# A three-helix minibinder on a Saprospirales sigma factor

The binder covers a mostly helical surface in the C-terminal half of its target, a sigma-70 family RNA polymerase sigma factor from a Saprospirales bacterium. The surface is a band of hydrophobic side chains bordered by charged and polar ones. The binder's first two helices lie across it, and the third touches one edge.

Target sequence, possibly one domain of the protein: MDQKEIKDLIEQCTSGDRKAQERFFRQFGPYVKGVVRKYFKYQAQADDAFIKAMYKIITNLDSLEKTKSLFGWMRRIAVNESLMELRGEKNSADIEDVSKYETELETRQRQELDMDLVLEAIAQLPEGYRKVFNLYEIDGYKHREIAEKLGISINTSKSQLIMAKKRLRETLLEMGFREELENDENN

Starting binder: MSKLFEKLEMVLYMLRHPEEFGLTPEEIEELYEIVSAFFKAFLASLTGKDFGDEFKEVKEELDFIFQ

The two are predicted to dock like this:
């Protein structure tokens, strides 16, 4: 489902269309259930948190600012409901366990976000820079081989790689990766 | 064309829809390790380091998963 279809579905849901709300539940429920399931040993416990999360998502769709934020927004609600469900079943005895799951989930959410942003940064490259970067760094071709494949000079291949990396670094800095790039002591 | 980036996009999709693919917790952990390893290798390449053996291992794991 593309962003335009998602936007239309959300607008129908916020207008109170129950068929649209059922479609939304069917379309995005598997994602929410996957997030919730990671917090519980048993399916039945996850089901309670899942239903509560989906109810909050559907009834609060009007507060979503951008459809591109839908999955991140749903993930936040799903995590919060999972933590509330865990506290309701095993209060003080499970406080340490809840904190452990929060840390693991935050780590995984950051890893997914980091990968999304890297893929976006690569997609923003001019086509020529992206091709040289992919052939050299990803596929392991030498500049001579790249020059032959792309019909450019060896020096052009070298300069386009340098420019691609410069552009990628600049884009990642704008996205907030300053500490990661500086901790590698090359920024 | 970059087969690796297509595979990484699929990995992200699988991590977001694990039940659609019947992923076990161990398989989910393996996919997150691949994502983390790629991210570290990618940043290293921007700082002048080679992708090296770590990136080669990421490519091999993705090829195994998507054969």

Every structure and every effect on binding described here comes from computation, not experiment. Each mutant is compared with the parent, meaning the best design up to that point. Mutations are always in the binder, and residues numbered above 100 always belong to the target.

## Contacts along helices 1 and 2

E9W replaces a helix 1 glutamate that only grazes the target's Leu119. The modelled interaction is essentially unchanged, so the parent stays. Trp9 does rest against Leu119, but the binder's Leu8 slips off Met115 and its Lys59 loses a hydrogen bond to the Ile138 backbone. The gains and losses may simply cancel.

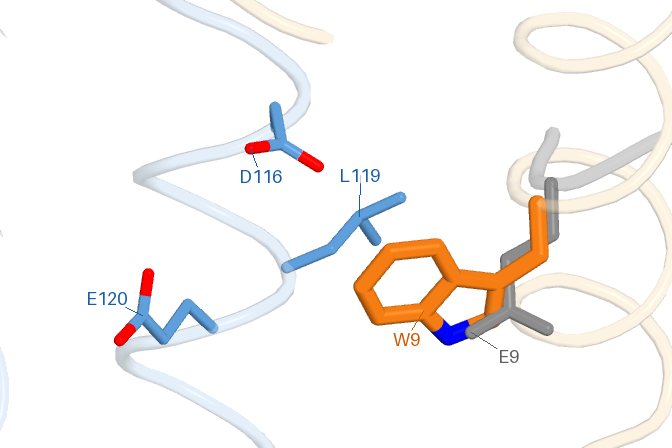
E9W beside the target's Asp116, Leu119 and Glu120, with the old side chain gray, the new one orange and target residues blue. Each close-up shows one of several predicted models, with close polar atoms joined by dashes; the text goes by what most predictions agree on, which may be fewer bonds.

Y32K changes a helix 2 tyrosine that lies against the target's Arg108, Gln111 and Glu112 and hydrogen bonds to Glu112. This mutant is predicted to bind far worse and is dropped. No reliable bound arrangement emerges, so there are no new contacts to interpret, although losing both the ring and its hydroxyl is a plausible cause.

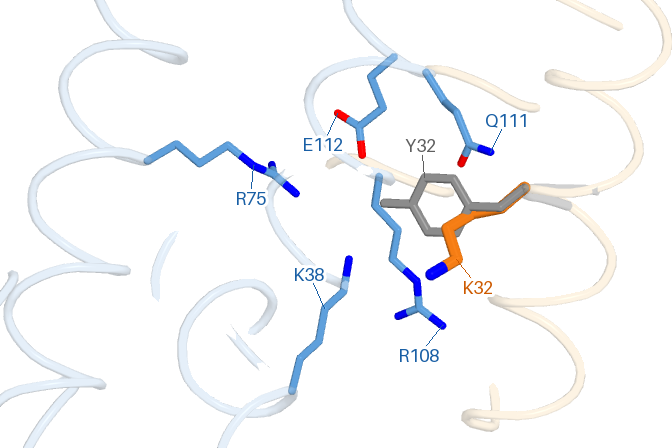
Y32K laid onto the parent's pose, with the target's Lys38, Arg75, Arg108, Gln111 and Glu112.

Further along helix 2, F42A removes a ring nestled among the target's Val118, Ile122, Phe133 and Leu168. The modelled interaction gets weaker, and Phe42 is retained. Alanine hardly reaches Val118, and the binder shifts on the surface. A methyl group probably leaves too much of this hydrophobic pocket empty.

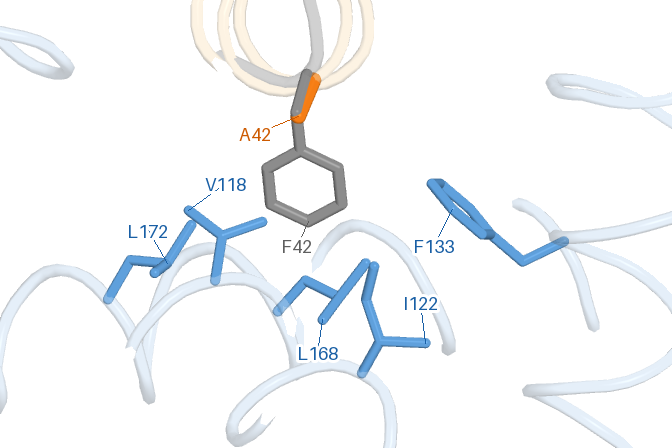
F42A among the target's Val118, Ile122, Phe133, Leu168 and Leu172.

## The target's C-terminal helices and the binder's N-terminus

L43F alters the next residue, a leucine touching the target's Glu180 and Leu181. The mutation is expected to enhance affinity, and this mutant becomes the parent. Phe43 keeps those neighbors and also reaches Val118, Leu172 and Phe177. The larger ring appears to fill hydrophobic space that leucine leaves open.

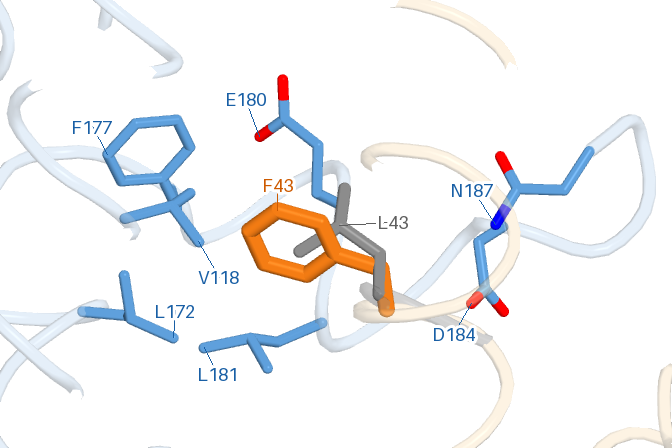
L43F with the target's Val118, Leu172, Phe177, Glu180, Leu181, Asp184 and Asn187.

F43V puts a small, branched side chain in place of that ring, which spans the target's Val118, Leu172, Phe177, Glu180 and Leu181. Predicted binding is worse, so Phe43 stays. Valine touches only Glu180 and Leu181, much as leucine does, which supports the idea that reaching the deeper hydrophobic residues matters.

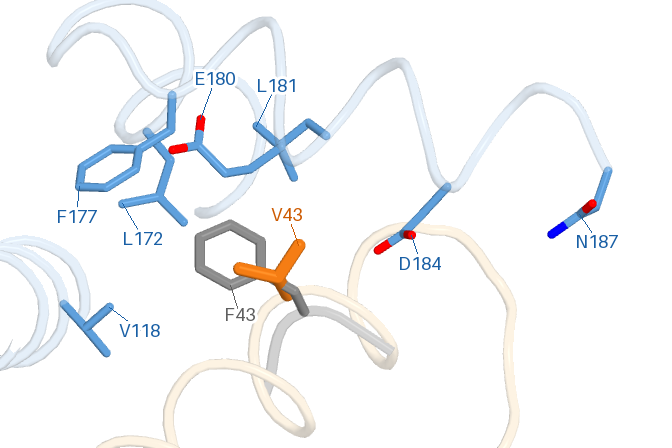
F43V with the target's Val118, Leu172, Phe177, Glu180, Leu181, Asp184 and Asn187.

At the binder's N-terminus, S2L replaces a serine that just brushes the target's Asn134 in this parent. The mutant is predicted to bind about as well and is not adopted. Leu2 finds no lasting partner, so its extra hydrophobic surface presumably goes unused.

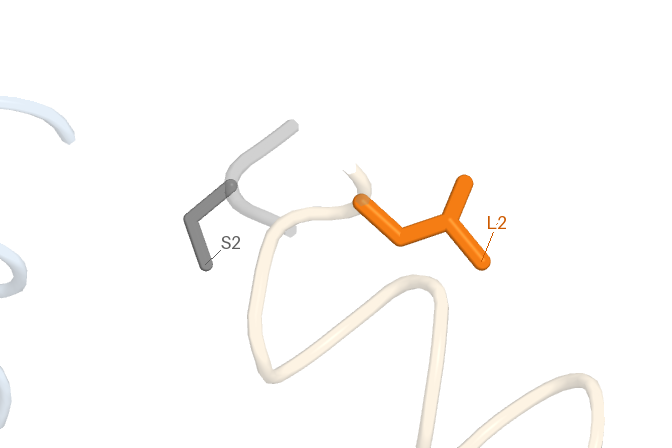
S2L with the old binder laid onto the new pose, where no target residue is close enough to draw.

F38Y and F39Y together add hydroxyls to adjacent helix 2 rings. The binder's Phe38 leans on the target's Met115, while Phe39 contacts Asp114, Met115, Val118, Phe177 and Glu180. The pair is expected to reduce affinity, and neither is kept. Both tyrosines preserve the old contacts, with Tyr38 also reaching Ile138 and Tyr39 hydrogen bonding to Glu180. Elsewhere, the binder's Phe5 loses Ile138. Placing hydroxyls near hydrophobic surface may cost more than the hydrogen bond returns, but the two mutations cannot be judged separately.

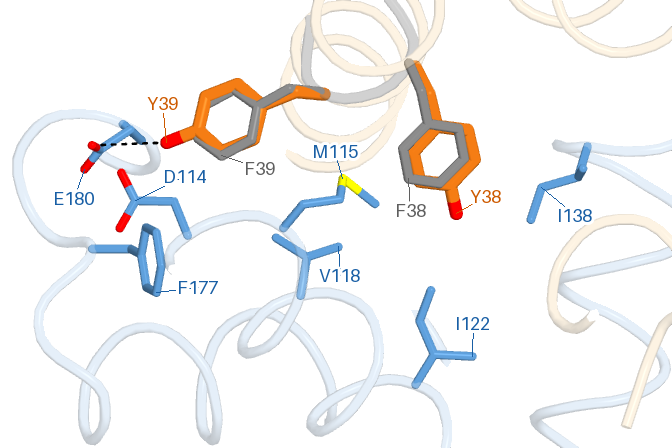
F38Y and F39Y with the target's Asp114, Met115, Val118, Ile122, Ile138, Phe177 and Glu180.

F43Y adds a hydroxyl to the ring that sits against the target's Val118, Leu172, Phe177, Glu180 and Leu181. The modelled interaction gets much weaker, leaving the parent in place. Tyr43 holds on to only Phe177 and Glu180, and the binder's Phe39 loses those same residues. The pocket likely cannot accommodate a polar tip, so this position seems to need a side chain that is both large and nonpolar.

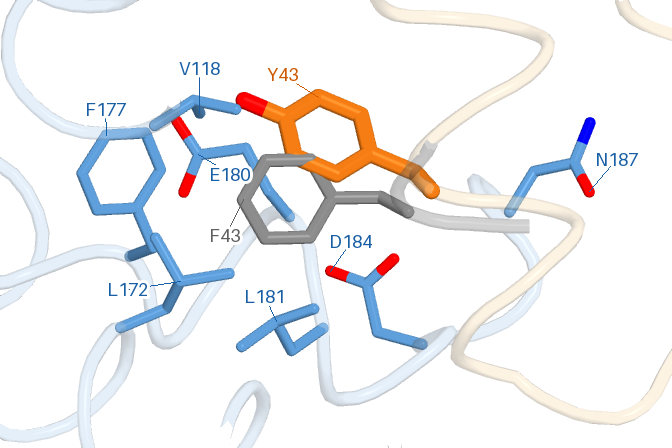
F43Y with the target's Val118, Leu172, Phe177, Glu180, Leu181, Asp184 and Asn187.

## The helix carrying Glu112 and Met115

R16H replaces a helix 1 arginine that forms salt bridges with the target's Glu112 and Asp116. The mutant is predicted to bind worse and is set aside. His16 manages a hydrogen bond to Glu112, but neither salt bridge survives. Histidine is shorter and mostly neutral, which probably makes it a poorer partner for this acidic patch.

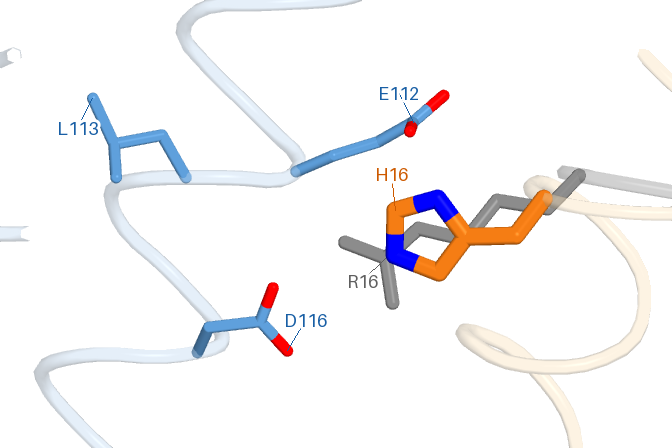
R16H near the target's Glu112, Leu113 and Asp116.

Y32W enlarges the binder's Tyr32, which here rests on the target's Arg108 and Glu112 and hydrogen bonds to the latter. A reduction in affinity is expected, so the tyrosine remains. Trp32 covers Arg108, Gln111 and Glu112 but makes no hydrogen bond. Aromatic contact alone apparently cannot replace a well-placed hydroxyl.

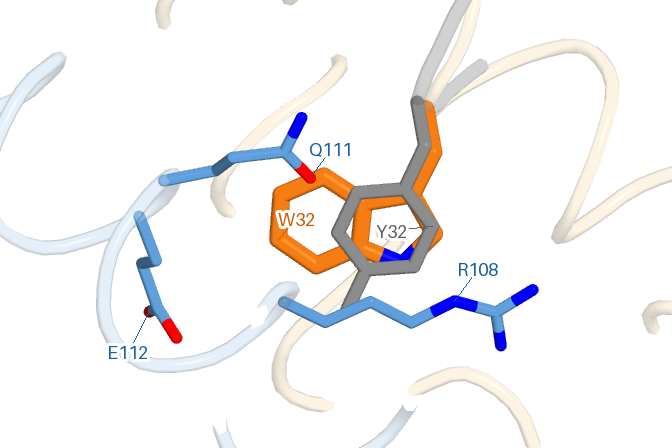
Y32W against the target's Arg108, Gln111 and Glu112.

F39L shrinks the side chain that touches the target's Asp114, Met115, Val118, Phe177 and Glu180. The modelled interaction gets stronger, and the new parent carries both L43F and F39L. Leu39 keeps Asp114, Met115 and Val118 while giving up Phe177 and Glu180. Meanwhile, the binder's Leu8 regains Met115 and its Val35 regains Gln111. The smaller residue may let the helices settle more closely, especially with a ring at position 43 one turn away.

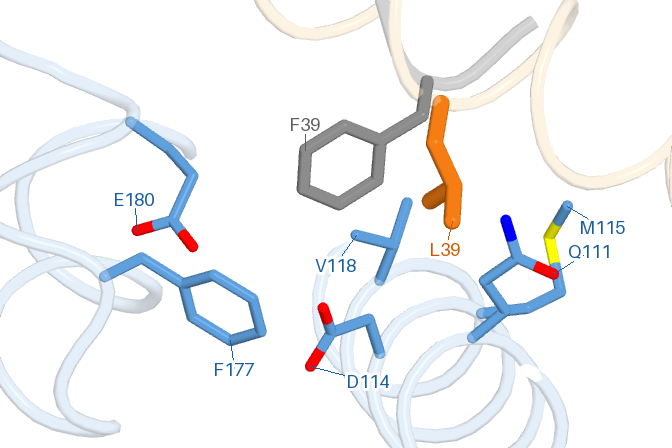
F39L with the target's Gln111, Asp114, Met115, Val118, Phe177 and Glu180.

Y32K is now made in this parent, where Tyr32 still contacts the target's Arg108 and hydrogen bonds to Glu112. Predicted binding is again far worse, and the mutation is discarded. This time the model places Lys32 close to the positively charged Arg108. Repulsion probably adds to the loss of the ring and hydrogen bond, which would explain why lysine fares worse than tryptophan.

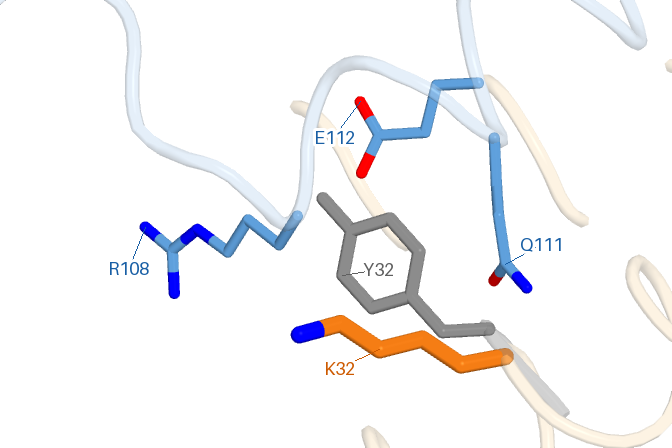
Y32K beside the target's Arg108, Gln111 and Glu112.

R16Y swaps an aromatic ring for the arginine, which in this parent is salt-bridged to the target's Glu112. The mutation is expected to reduce affinity, so Arg16 is kept. Tyr16 lies against Glu112 with no charge to pair with it. Taken with the histidine result, this suggests that the positive charge is what counts.

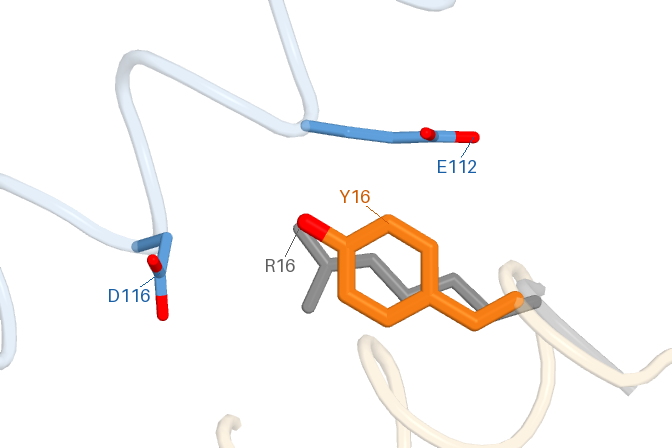
R16Y near the target's Glu112 and Asp116.

## The hydrophobic band and its borders

S2T and F5Y come together at the start of helix 1. The binder's Ser2 makes only glancing contact with the target's Asn134, while Phe5 sits on Leu119, Ile122 and Ile138. This mutant is predicted to bind better and becomes the parent, adding both mutations to L43F and F39L. Tyr5 keeps the hydrophobic contacts and hydrogen bonds to Asn134, whereas Thr2 has no consistent target contact. That makes the tyrosine the likelier contributor, though neither mutation is tested alone.

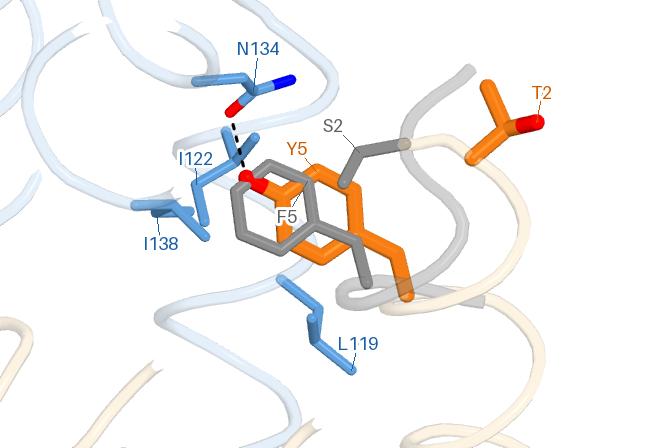
S2T and F5Y with the target's Leu119, Ile122, Asn134 and Ile138.

L39F restores the original ring where leucine now touches the target's Gln111, Asp114, Met115 and Val118. The modelled interaction gets weaker, and Leu39 stays. Phe39 recovers Phe177 and Glu180 but loses Gln111 and Met115, while the binder's Leu8 and Val35 again come away from Met115 and Gln111, respectively. This mirrors F39L and strengthens the inference that a ring here hinders packing along that target helix.

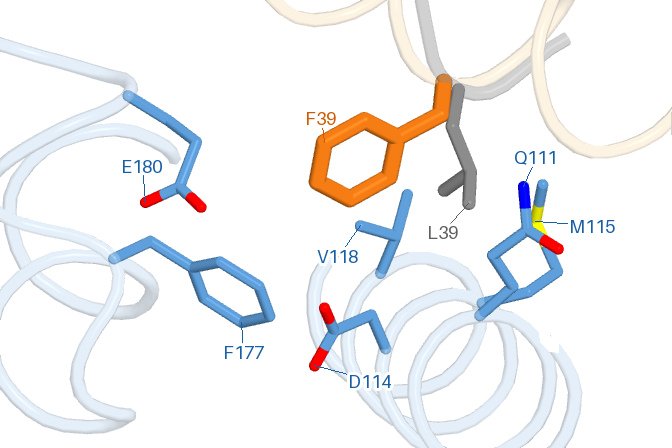
L39F with the target's Gln111, Asp114, Met115, Val118, Phe177 and Glu180.

F42Q introduces an amide where the binder's ring is enclosed by the target's Val118, Ile122, Phe133, Leu168 and Leu172. The mutant is predicted to bind far worse and is not carried forward. Gln42 touches only Val118, and the binder's Leu39 loses Met115. Like alanine, glutamine fails to fill the pocket, and it probably pays an extra price for bringing a polar group into oily surroundings.

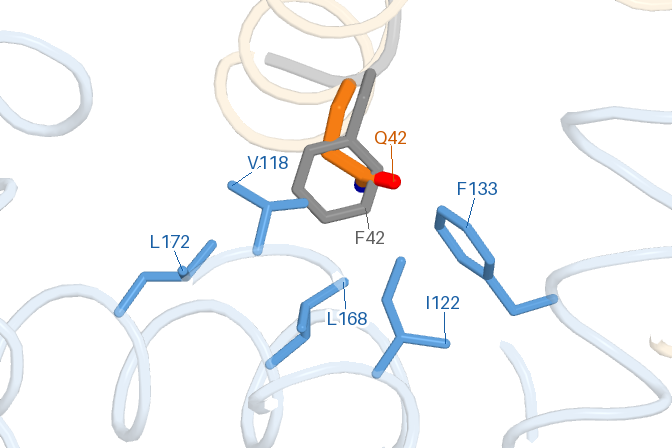
F42Q among the target's Val118, Ile122, Phe133, Leu168 and Leu172.

L46F and G48A change the end of helix 2 and the following loop. The binder's Leu46 contacts the target's Lys165, Leu168 and Leu181 and makes a backbone hydrogen bond to Arg169, while Gly48 has no regular partner. Together they are expected to reduce affinity, so the parent stands. Phe46 adds packing against Arg169 and Leu172, but the hydrogen bond disappears, the binder's Thr47 loses Leu181 and its Tyr5 loses Ile138. Ala48 stays clear of the target. The ring may be too bulky, or the loop may need glycine's flexibility, and this mutant cannot distinguish the two.

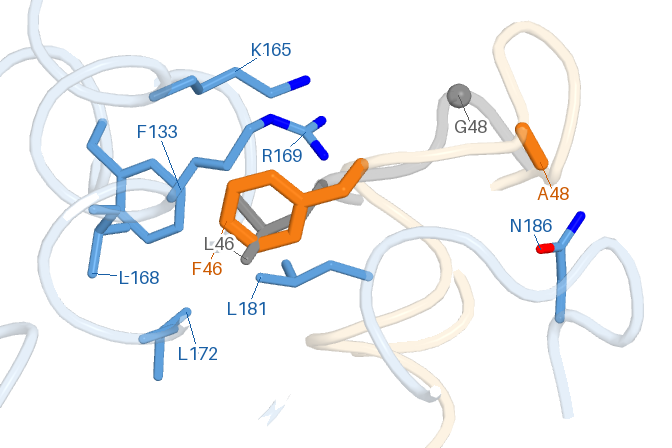
L46F and G48A with the target's Phe133, Lys165, Leu168, Arg169, Leu172, Leu181 and Asn186.

## The whole interface

The best design overall carries S2T, F5Y, F39L and L43F. It is predicted to bind far better than the starting binder, and its interface is modelled with confidence.

Final binder: MTKLYEKLEMVLYMLRHPEEFGLTPEEIEELYEIVSAFLKAFFASLTGKDFGDEFKEVKEELDFIFQ

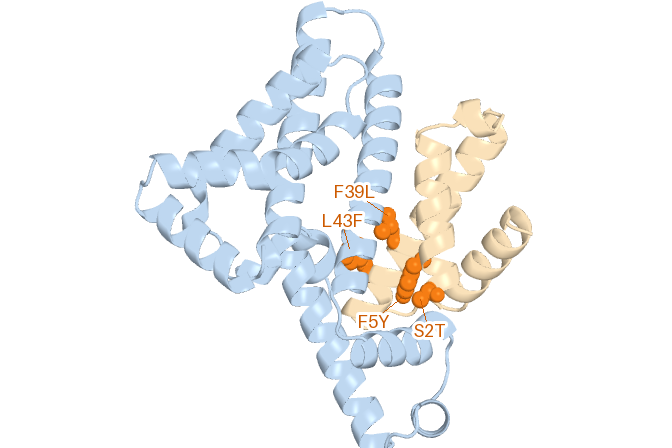
The final complex, with the target pale blue, the binder pale orange and side chains that differ from the start shown as orange spheres.

The predictions favor a binder that fills the target's hydrophobic band with large, nonpolar rings. Phenylalanine suits binder position 42, among the target's Val118, Ile122, Phe133 and Leu168, and position 43, beside Phe177 and Leu181. Position 39 does better with leucine, which appears to leave room for the binder's Leu8 and Val35 to meet Met115 and Gln111.

At the borders, the models favor specific polar partners: arginine at binder position 16 for the target's Glu112 and Asp116, and tyrosine at 32 for Glu112. Tyrosine at 5, bonded to Asn134, and the original Leu46 and Gly48 are also preferred, although that evidence comes from paired mutations.

The changes to avoid are small or polar side chains at binder positions 42 and 43, even a tyrosine at 43, along with a ring at 39, loss of the charge at 16 and a lysine at 32 near the target's Arg108. The larger hydrophobic residues tried at peripheral positions 2 and 9 bring no predicted benefit.